The target is a bacterial L,D-transpeptidase: MDYETQEPQGTIVVDARHRFLYHVGGKGKATRYGTSVGKAGKTWSGEAVIGRMAKWPVWVPTPEHLAEIPNLAKHIHGMPGGPSNPMGARALYLYQGDVDTVYRIHGTHDIKLIGRTATAGCFGLLNIDVIHLYDQVEIGTRVVVLPP

The starting binder is a nanobody, numbered sequentially along its chain: EVQLVESGGGLVQAGDSLRLSCTASGRNIDVVVTAWFRQAPGKEREFVSVIIWNVGKIDYADSVRGRFSISADSAKNTVYLQMNSLKPEDTAVYYCAVQVVERYPGQQGPHYKVHWGQGTQVTVSS

Predicted complex (target, then binder):
């Protein structure tokens, strides 16, 4: 789609306010994905890079999820990837230098979250969309999260 | 750095009780979740119980529900596991695991790190 930006080709631009994620393609074009945005994602803006990538990522339950479903504590050291894992099929881990920001671009099995604000803070895409994005990016890819 | 010390293990008879404790120490620690696990000889480590400190929610594995109870003393950074009506199949090394909040300058959100204790042996003879 048409997308005018100052960002170089290959940059991921997250528009958390409008719940879209763009992968800049050049010539004023980008691929647009629908995204979910957690509470933390609504309050953050800035620049990062992809510092780690994973297919079918391991998920460490957050205190918020454990408060809702205490039995997830059996996975306190990490839930394996799979159908019940909330990170879905792929994860892109955002870093600033050597510091893990704890922000992730990841998949989801729950189509109802796309275009909505969730209570826990990451940027979720449908699994088919995050797989497509994952195949187009690499460690070091620039990520810009726009001001809310 | 977080240090965990489990205590209260020992050798008891079937039907007896024990109380385990797990004390966390360290500078500026904020423990948010504590869980107990156990590992019997030749078996995989299994979940026993959890407490989520800020909301007070508790859960148990089915094998211990009704016999074990978990509680916390936030002033001492200590979690207790009261184990009643012990059975030989409860024999295991018991581990506490804690999830703590760590914050670093410049970081956008909290890191939740998991720390494990060294374990305490519980042996229940028939």
């Amino acid at each position: 789609m048409d997308y005018e930006t100052q960002e170089p080709q290959g940059t991921i631009v997250v528009d958390a306010r409008h719940r879209f994620l763009y992968h800049v393609g050049g010539k004023g074009k980008a691929t647009r994905y629908g995204t979910s945005v957690g509470k933390a994602g609504k309050t953050w803006s800035g620049e990062a890079v992809i510092g780690r990538m994973a297919k079918w990522p391991v998920w460490v339950p957050t205190p918020e999820h454990l408060a809702e479903i205490p039995n997830l504590a059996k996975h306190i050291h990490g839930m394996p990837g799979g159908p019940s894992n909330p990170m879905g099929a792929r994860a892109l881990y955002l870093y600033q230098g050597d510091v893990d920001t704890v922000y992730r671009i990841h998949g989801t099995h729950d189509i109802k979250l796309i275009g909505r604000t969730a209570t826990a803070g990451c940027f979720g895409l449908l699994n088919i969309d995050v797989i497509h994005l994952y195949d187009q990016v690499e460690i070091g890819t620039r990520v810009v999260v726009l001001p809310p | 750095e977080v240090q965990l010390v489990e205590s209260g293990g020992g050798l008891v008879q079937a039907g007896d009780s024990l109380r385990l404790s797990c004390t966390a120490s360290g500078r500026n620690i904020d423990v948010v979740v504590t869980a107990w696990f156990r590992q019997a000889p030749g078996k995989e480590r299994e979940f026993v119980s959890v407490i989520i400190w800020n909301v007070g929610k508790i859960d148990y594995a089915d094998s211990v529900r009704g016999r074990f109870s978990i509680s916390a003393d936030s002033a001492k950074n200590t979690v207790y596991l009261q184990m009643n009506s012990l059975k030989p199949e409860d024999t295991a090394v018991y581990y506490c695991a804690v999830q703590v909040v760590e914050r670093y300058p410049g970081q956008q959100g909290p890191h939740y790190k998991v720390h494990w204790g060294q374990g305490t042996q519980v042996t229940v003879s028939s």

All structures and binding outcomes here are computed predictions, not measurements.

Does the Val114Trp variant gain or lose affinity for the target?

Result: It is predicted to lose affinity. In the parent, the best design so far, Val114 of the binder's CDR3 loop rests against target Ile76. Tryptophan may be too bulky here, though the variant yields no reliable structure to confirm this.

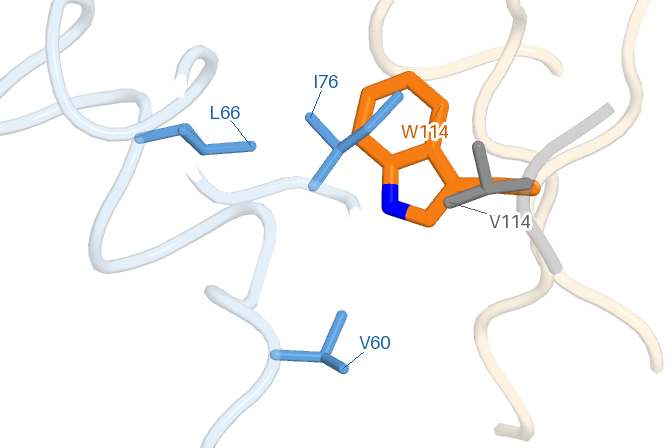
Val114Trp near target Val60, Leu66 and Ile76, with the old side chain gray, the new one orange and the target blue. The close-ups each come from a single predicted structure, whose polar contacts are dashed; only those that persist from model to model count as bonds in the text.

Is the variant with Ile52Tyr and Tyr112Asp an improvement on the parent?

Result: No, it is a large predicted step backward. Ile52 in CDR2 lies against the target's helical residues Leu66, Ala67 and Pro70, while Tyr112 in CDR3 covers target Pro63. Added bulk or charge could disrupt these nonpolar contacts, but the variant's placement is uncertain and neither edit can be singled out.

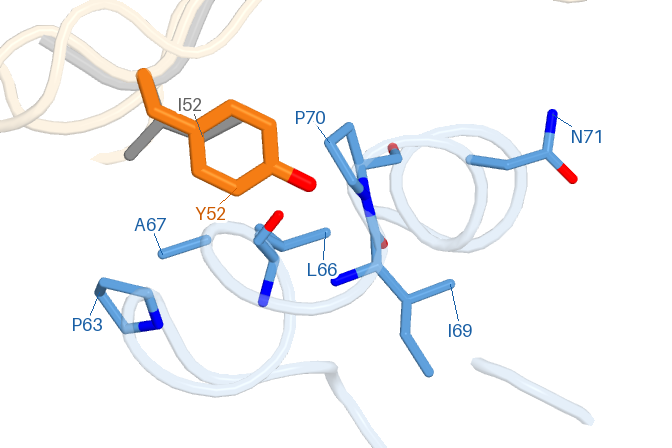
Ile52Tyr overlaid on the parent's pose, near target Leu66, Ala67 and Pro70.

True or false: would the Tyr112Phe variant outperform the parent?

Result: False, the two are predicted to tie, and Tyr112 stays. Phenylalanine keeps the contact with target Pro63 and also touches Thr62, suggesting that the tyrosine hydroxyl contributes little.

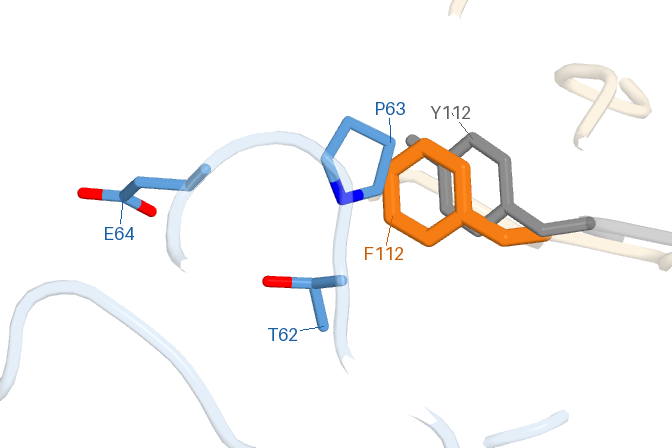
Tyr112Phe beside target Thr62, Pro63 and Glu64.

Does affinity rise or fall with Val33Leu and Gln99Leu?

Result: It is predicted to fall. Val33 in CDR1 contacts target Leu66, and Gln99 in CDR3 touches target Pro63 and hydrogen-bonds to the Pro61 backbone. Leucine cannot make that bond, but without a dependable model of the variant, the cause remains open.

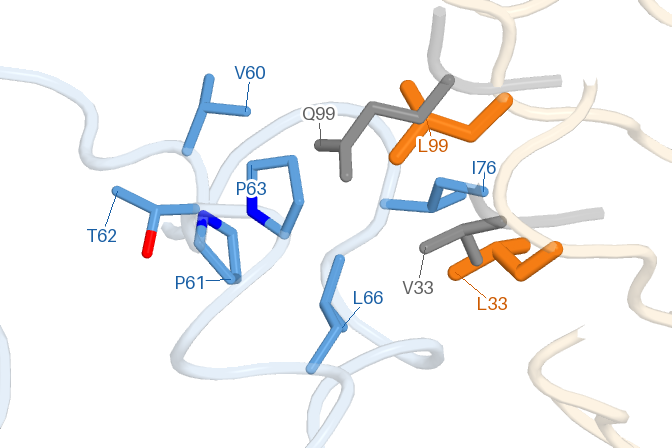
Gln99Leu and Val33Leu near target Pro61, Pro63, Leu66 and Ile76.

Does the Ile52Met variant improve on the parent?

Result: No, its predicted binding is much weaker, and it cannot be placed on the target with confidence. Methionine is also nonpolar, so shape probably matters: compact, branched isoleucine may fit target Leu66, Ala67 and Pro70 better than a longer, flexible chain.

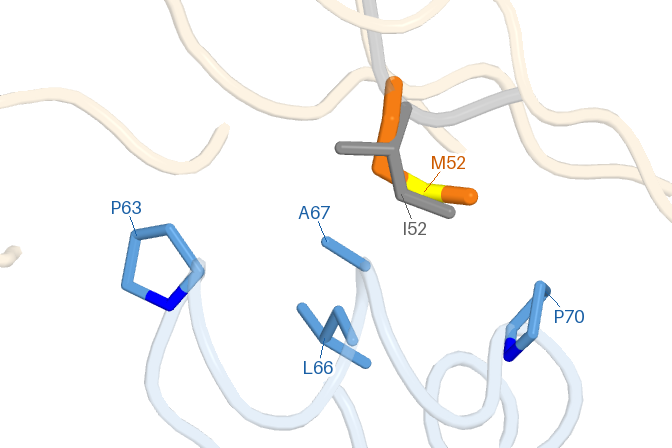
Ile52Met beside target Leu66, Ala67 and Pro70.

True or false: would Val55Thr with Gln107Asn beat the parent?

Result: False, the variant is expected to underperform. Val55 in CDR2 touches target Ala67, and Gln107 in CDR3 only grazes target Asp100 and Val102. One edit makes a nonpolar contact more polar and the other shortens a side chain, but no trustworthy pose shows which matters.

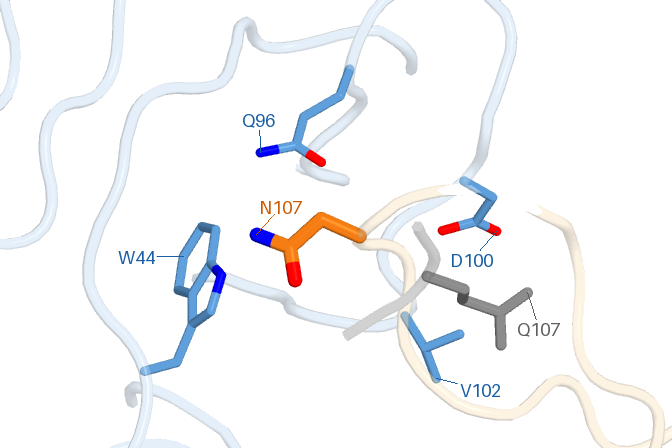
Gln107Asn overlaid on the parent's pose, near target Trp44, Gln96, Asp100 and Val102.

Does the variant with Gln99Met and Gln108Pro gain or lose affinity?

Result: It gains predicted affinity and becomes the parent. Met99 gives up the hydrogen bond to target Pro61, keeps Pro63 and reaches Ile76. Pro108 in CDR3 gives up glutamine's hydrogen bond to target Trp44 and sits against Thr101 and Tyr103. Binder Ile52 and Val55 both lose touch with target Ala67. Better nonpolar packing or a stiffer loop may outweigh these losses, though the credit belongs to the pair.

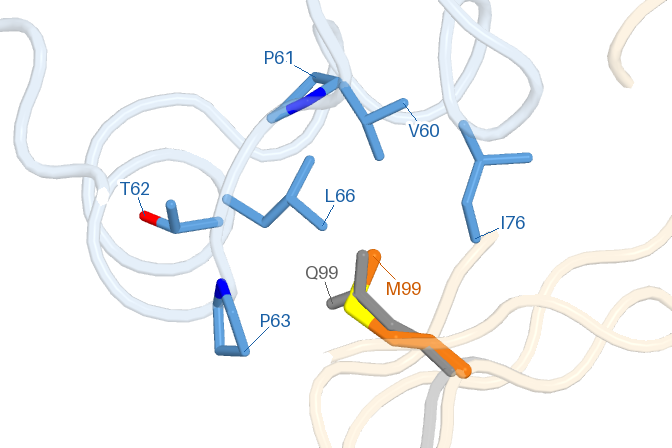
Gln99Met near target Pro61, Pro63, Leu66 and Ile76.

Is the Asp59Gln variant an improvement on this parent?

Result: No, the prediction is roughly equal, and Asp59 stays. In the parent, this CDR2 residue touches target Pro70 and hydrogen-bonds to the Asn71 backbone. Glutamine keeps only the Pro70 contact, so the bond seems dispensable. Binder Val50 and Ile52 also slip off target Pro70, and Met99 off Ile76, at no clear net cost.

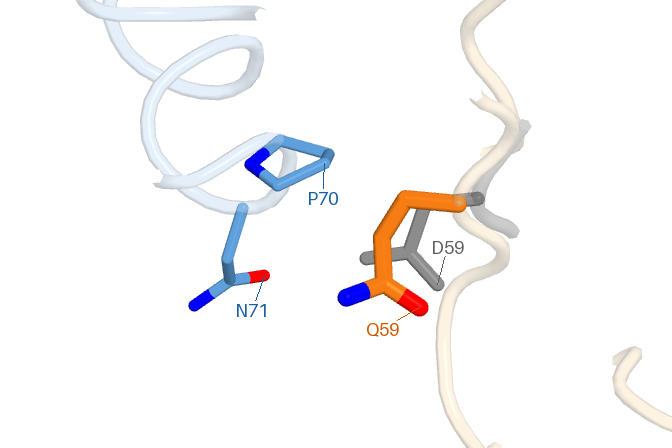
Asp59Gln beside target Pro70 and Asn71.

True or false: would Val33Leu with Pro108His outperform the parent?

Result: False, predicted binding is far weaker. Leu33 keeps target Leu66 and adds Ile76. His108 keeps target Thr101 and Tyr103, packs against Trp44, and hydrogen-bonds to Trp44 and Gln96. Elsewhere, binder Val55 and Met99 gain contacts while Asp59 leaves target Pro70. These mostly richer contacts do not explain the drop. Val33Leu has now appeared in two losing variants, but never alone.

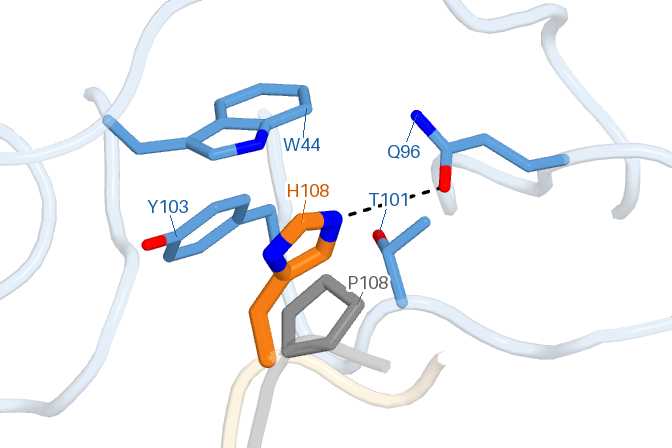
Pro108His among target Trp44, Gln96, Thr101 and Tyr103.

Does the Asp59His variant gain or lose affinity?

Result: Neither; predicted affinity is about unchanged, and Asp59 stays. Like glutamine, histidine touches target Pro70 without bonding to Asn71, and binder Val50 and Ile52 again lose Pro70. Position 59 appears to tolerate quite different polar side chains.

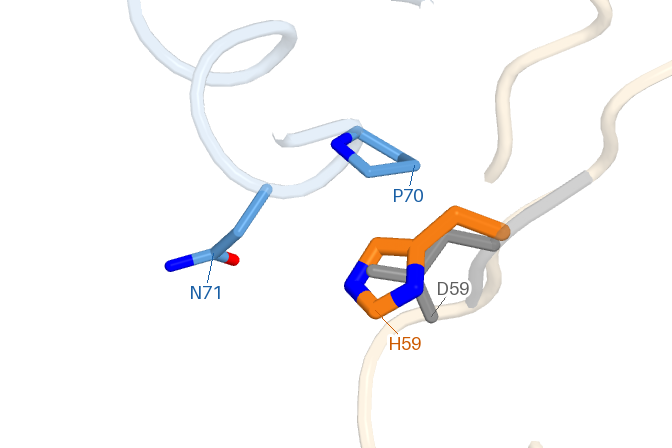
Asp59His beside target Pro70 and Asn71.

Do Met99Tyr and Tyr112Ile together improve on the parent?

Result: No, they are a large step backward in the prediction. Tyr99 keeps target Pro63 and Ile76, adds Val60 and Leu66, and hydrogen-bonds to the Pro61 backbone. Ile112 touches target Thr62 and Pro63, as the parent's tyrosine does. Crowding at 99 or loss of the ring at 112 could be responsible, but the contacts give no explanation.

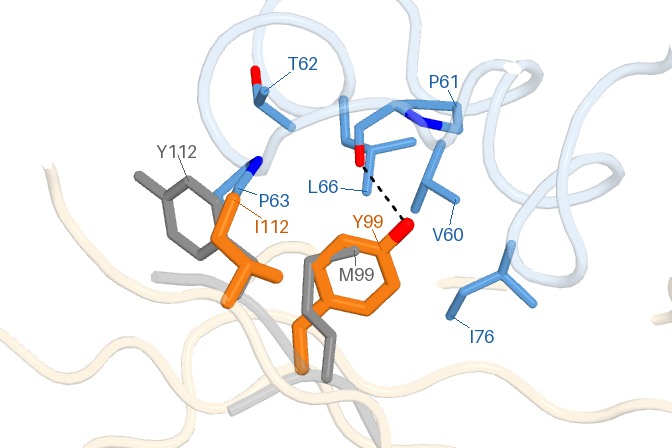
Met99Tyr and Tyr112Ile near target Val60, Pro61, Thr62, Pro63, Leu66 and Ile76.

True or false: would Tyr104Arg with Gly109Leu beat the parent?

Result: True, the variant is predicted to bind better, and both CDR3 edits are carried forward. Gly109 only brushes target Val102 and Ala120, whereas leucine settles against Ala40, Val102 and Tyr103. Neither residue at binder position 104 makes a lasting target contact. Covering this hydrophobic patch is the likelier source of the gain, although the edits are not tested separately.

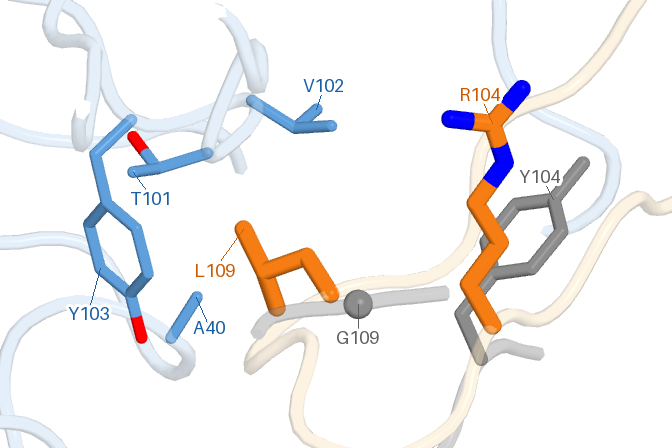
Gly109Leu and Tyr104Arg, with target Ala40, Thr101, Val102 and Tyr103.

Does affinity rise or fall in the His111Tyr variant?

Result: It is predicted to rise, making this the new parent. Tyr111 in CDR3 keeps histidine's packing against target Asp100 and Val102 but loses its hydrogen bond to the Asp100 backbone. Binder Arg104 now bonds to that backbone, and binder Gln107 bonds to target Gln96. The larger ring may help by settling the loop so that its neighbors can engage.

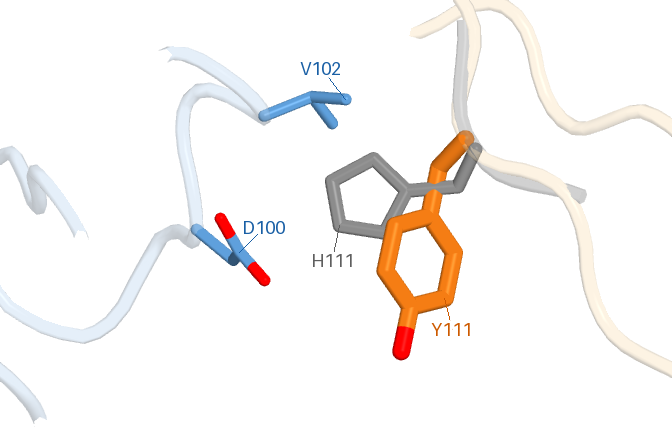
His111Tyr beside target Asp100 and Val102.

Is the Lys57Pro variant an improvement on the parent?

Result: No, the two are modelled as roughly equal, and Lys57 stays. This CDR2 lysine lies along target Ala67 and Pro70 and hydrogen-bonds to the Ala67 backbone, while proline makes no persistent contact. Binder Val50 also loses target Pro70, but binder Ile58 picks up Leu66 and Pro70, which may compensate.

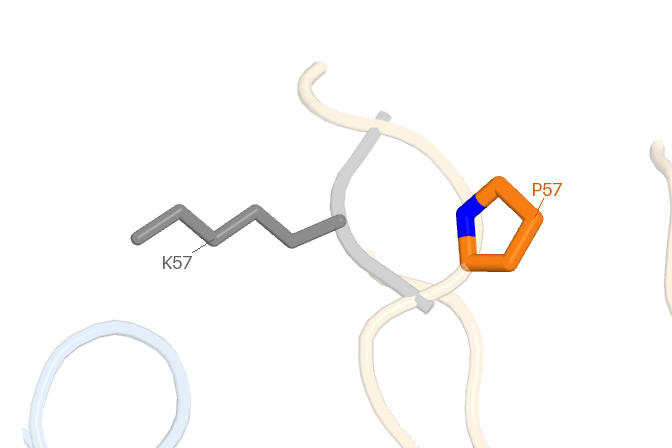
Lys57Pro with the parent overlaid on the variant's pose, and no target residue close enough to draw.

True or false: would Val50Tyr with Tyr111Leu outperform the parent?

Result: False, it is expected to bind less well. Tyr50 in CDR2 keeps valine's contacts with target Pro70 and Ala73 and adds a hydrogen bond to the Leu66 backbone. However, binder Phe47 loses target Lys74, and Lys57 loses both Pro70 and its bond to Ala67. Leu111 loses target Asp100 and scarcely reaches Val102. Either displacement by the bulky Tyr50 or loss of the ring at 111 could account for the decline.

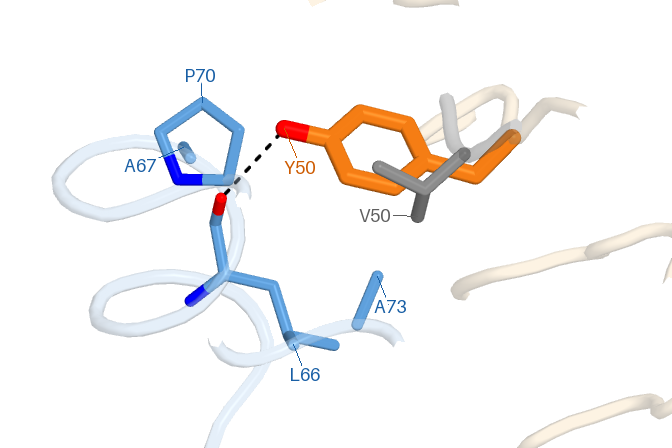
Val50Tyr near target Leu66, Ala67, Pro70 and Ala73.

Does the variant with Ile52Arg and Val114Tyr gain or lose affinity?

Result: It loses a great deal of predicted affinity and has no reliable pose. In the parent, Ile52 contacts target Leu66 and Ala67, and Val114 contacts target Ile76. Both edits put larger, more polar groups against nonpolar surfaces. Either could hurt, since each position has already fared poorly with a single replacement.

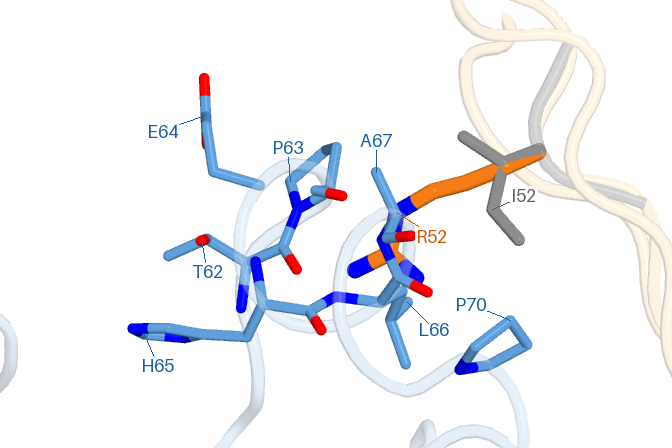
Ile52Arg overlaid on the parent's pose, near target Pro63, Leu66, Ala67 and Pro70.

The best design overall carries Gln99Met, Tyr104Arg, Gln108Pro, Gly109Leu and His111Tyr, all in CDR3. It is predicted to bind far better than the starting nanobody, with a confidently modelled interface.

Its sequence is: EVQLVESGGGLVQAGDSLRLSCTASGRNIDVVVTAWFRQAPGKEREFVSVIIWNVGKIDYADSVRGRFSISADSAKNTVYLQMNSLKPEDTAVYYCAVMVVERRPGQPLPYYKVHWGQGTQVTVSS

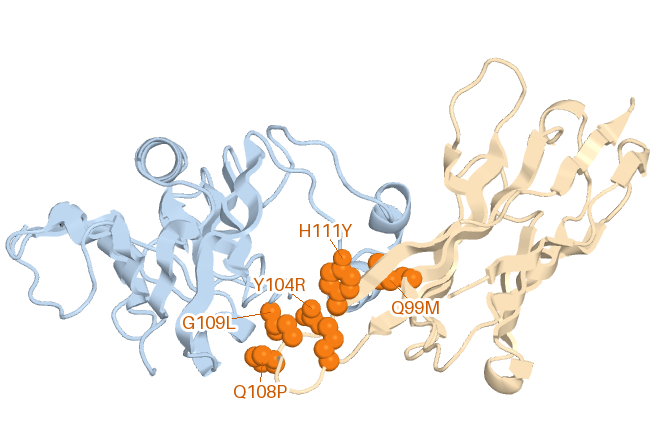
The whole final complex, with the target pale blue, the binder pale orange and the side chains changed from the start as orange spheres.

Around the target's helical surface, from Pro63 to Lys74, and the adjacent Ile76, the predictions favor closely fitting nonpolar side chains. Binder Val32, Val33, Met99 and Tyr112 gather around Pro63, Ile52 meets Leu66 and Ala67, Val50 meets Pro70 and Ala73, and Val114 meets Ile76. Framework residues Phe37 and Phe47 cover Lys74. Isoleucine at 52 and valine at 114 are best kept, and either tyrosine or phenylalanine serves at 112. The polar positions 57 and 59 tolerate the changes tried without gaining from them.

At the patch formed by target Ala40, Trp44, Val102 and Tyr103, the predictions favor nonpolar cover from binder Pro108 and Leu109, with an aromatic Tyr111 alongside. Binder Arg104 and Gln107 add hydrogen bonds to target Asp100 and Gln96.

The predictions argue against longer or bulkier side chains at 52 and 114 and, less firmly because those edits come in pairs, at 33 and 50. They also discourage chasing hydrogen bonds for their own sake: the variants that add them through Tyr50, Tyr99 or His108 all have weaker predicted binding.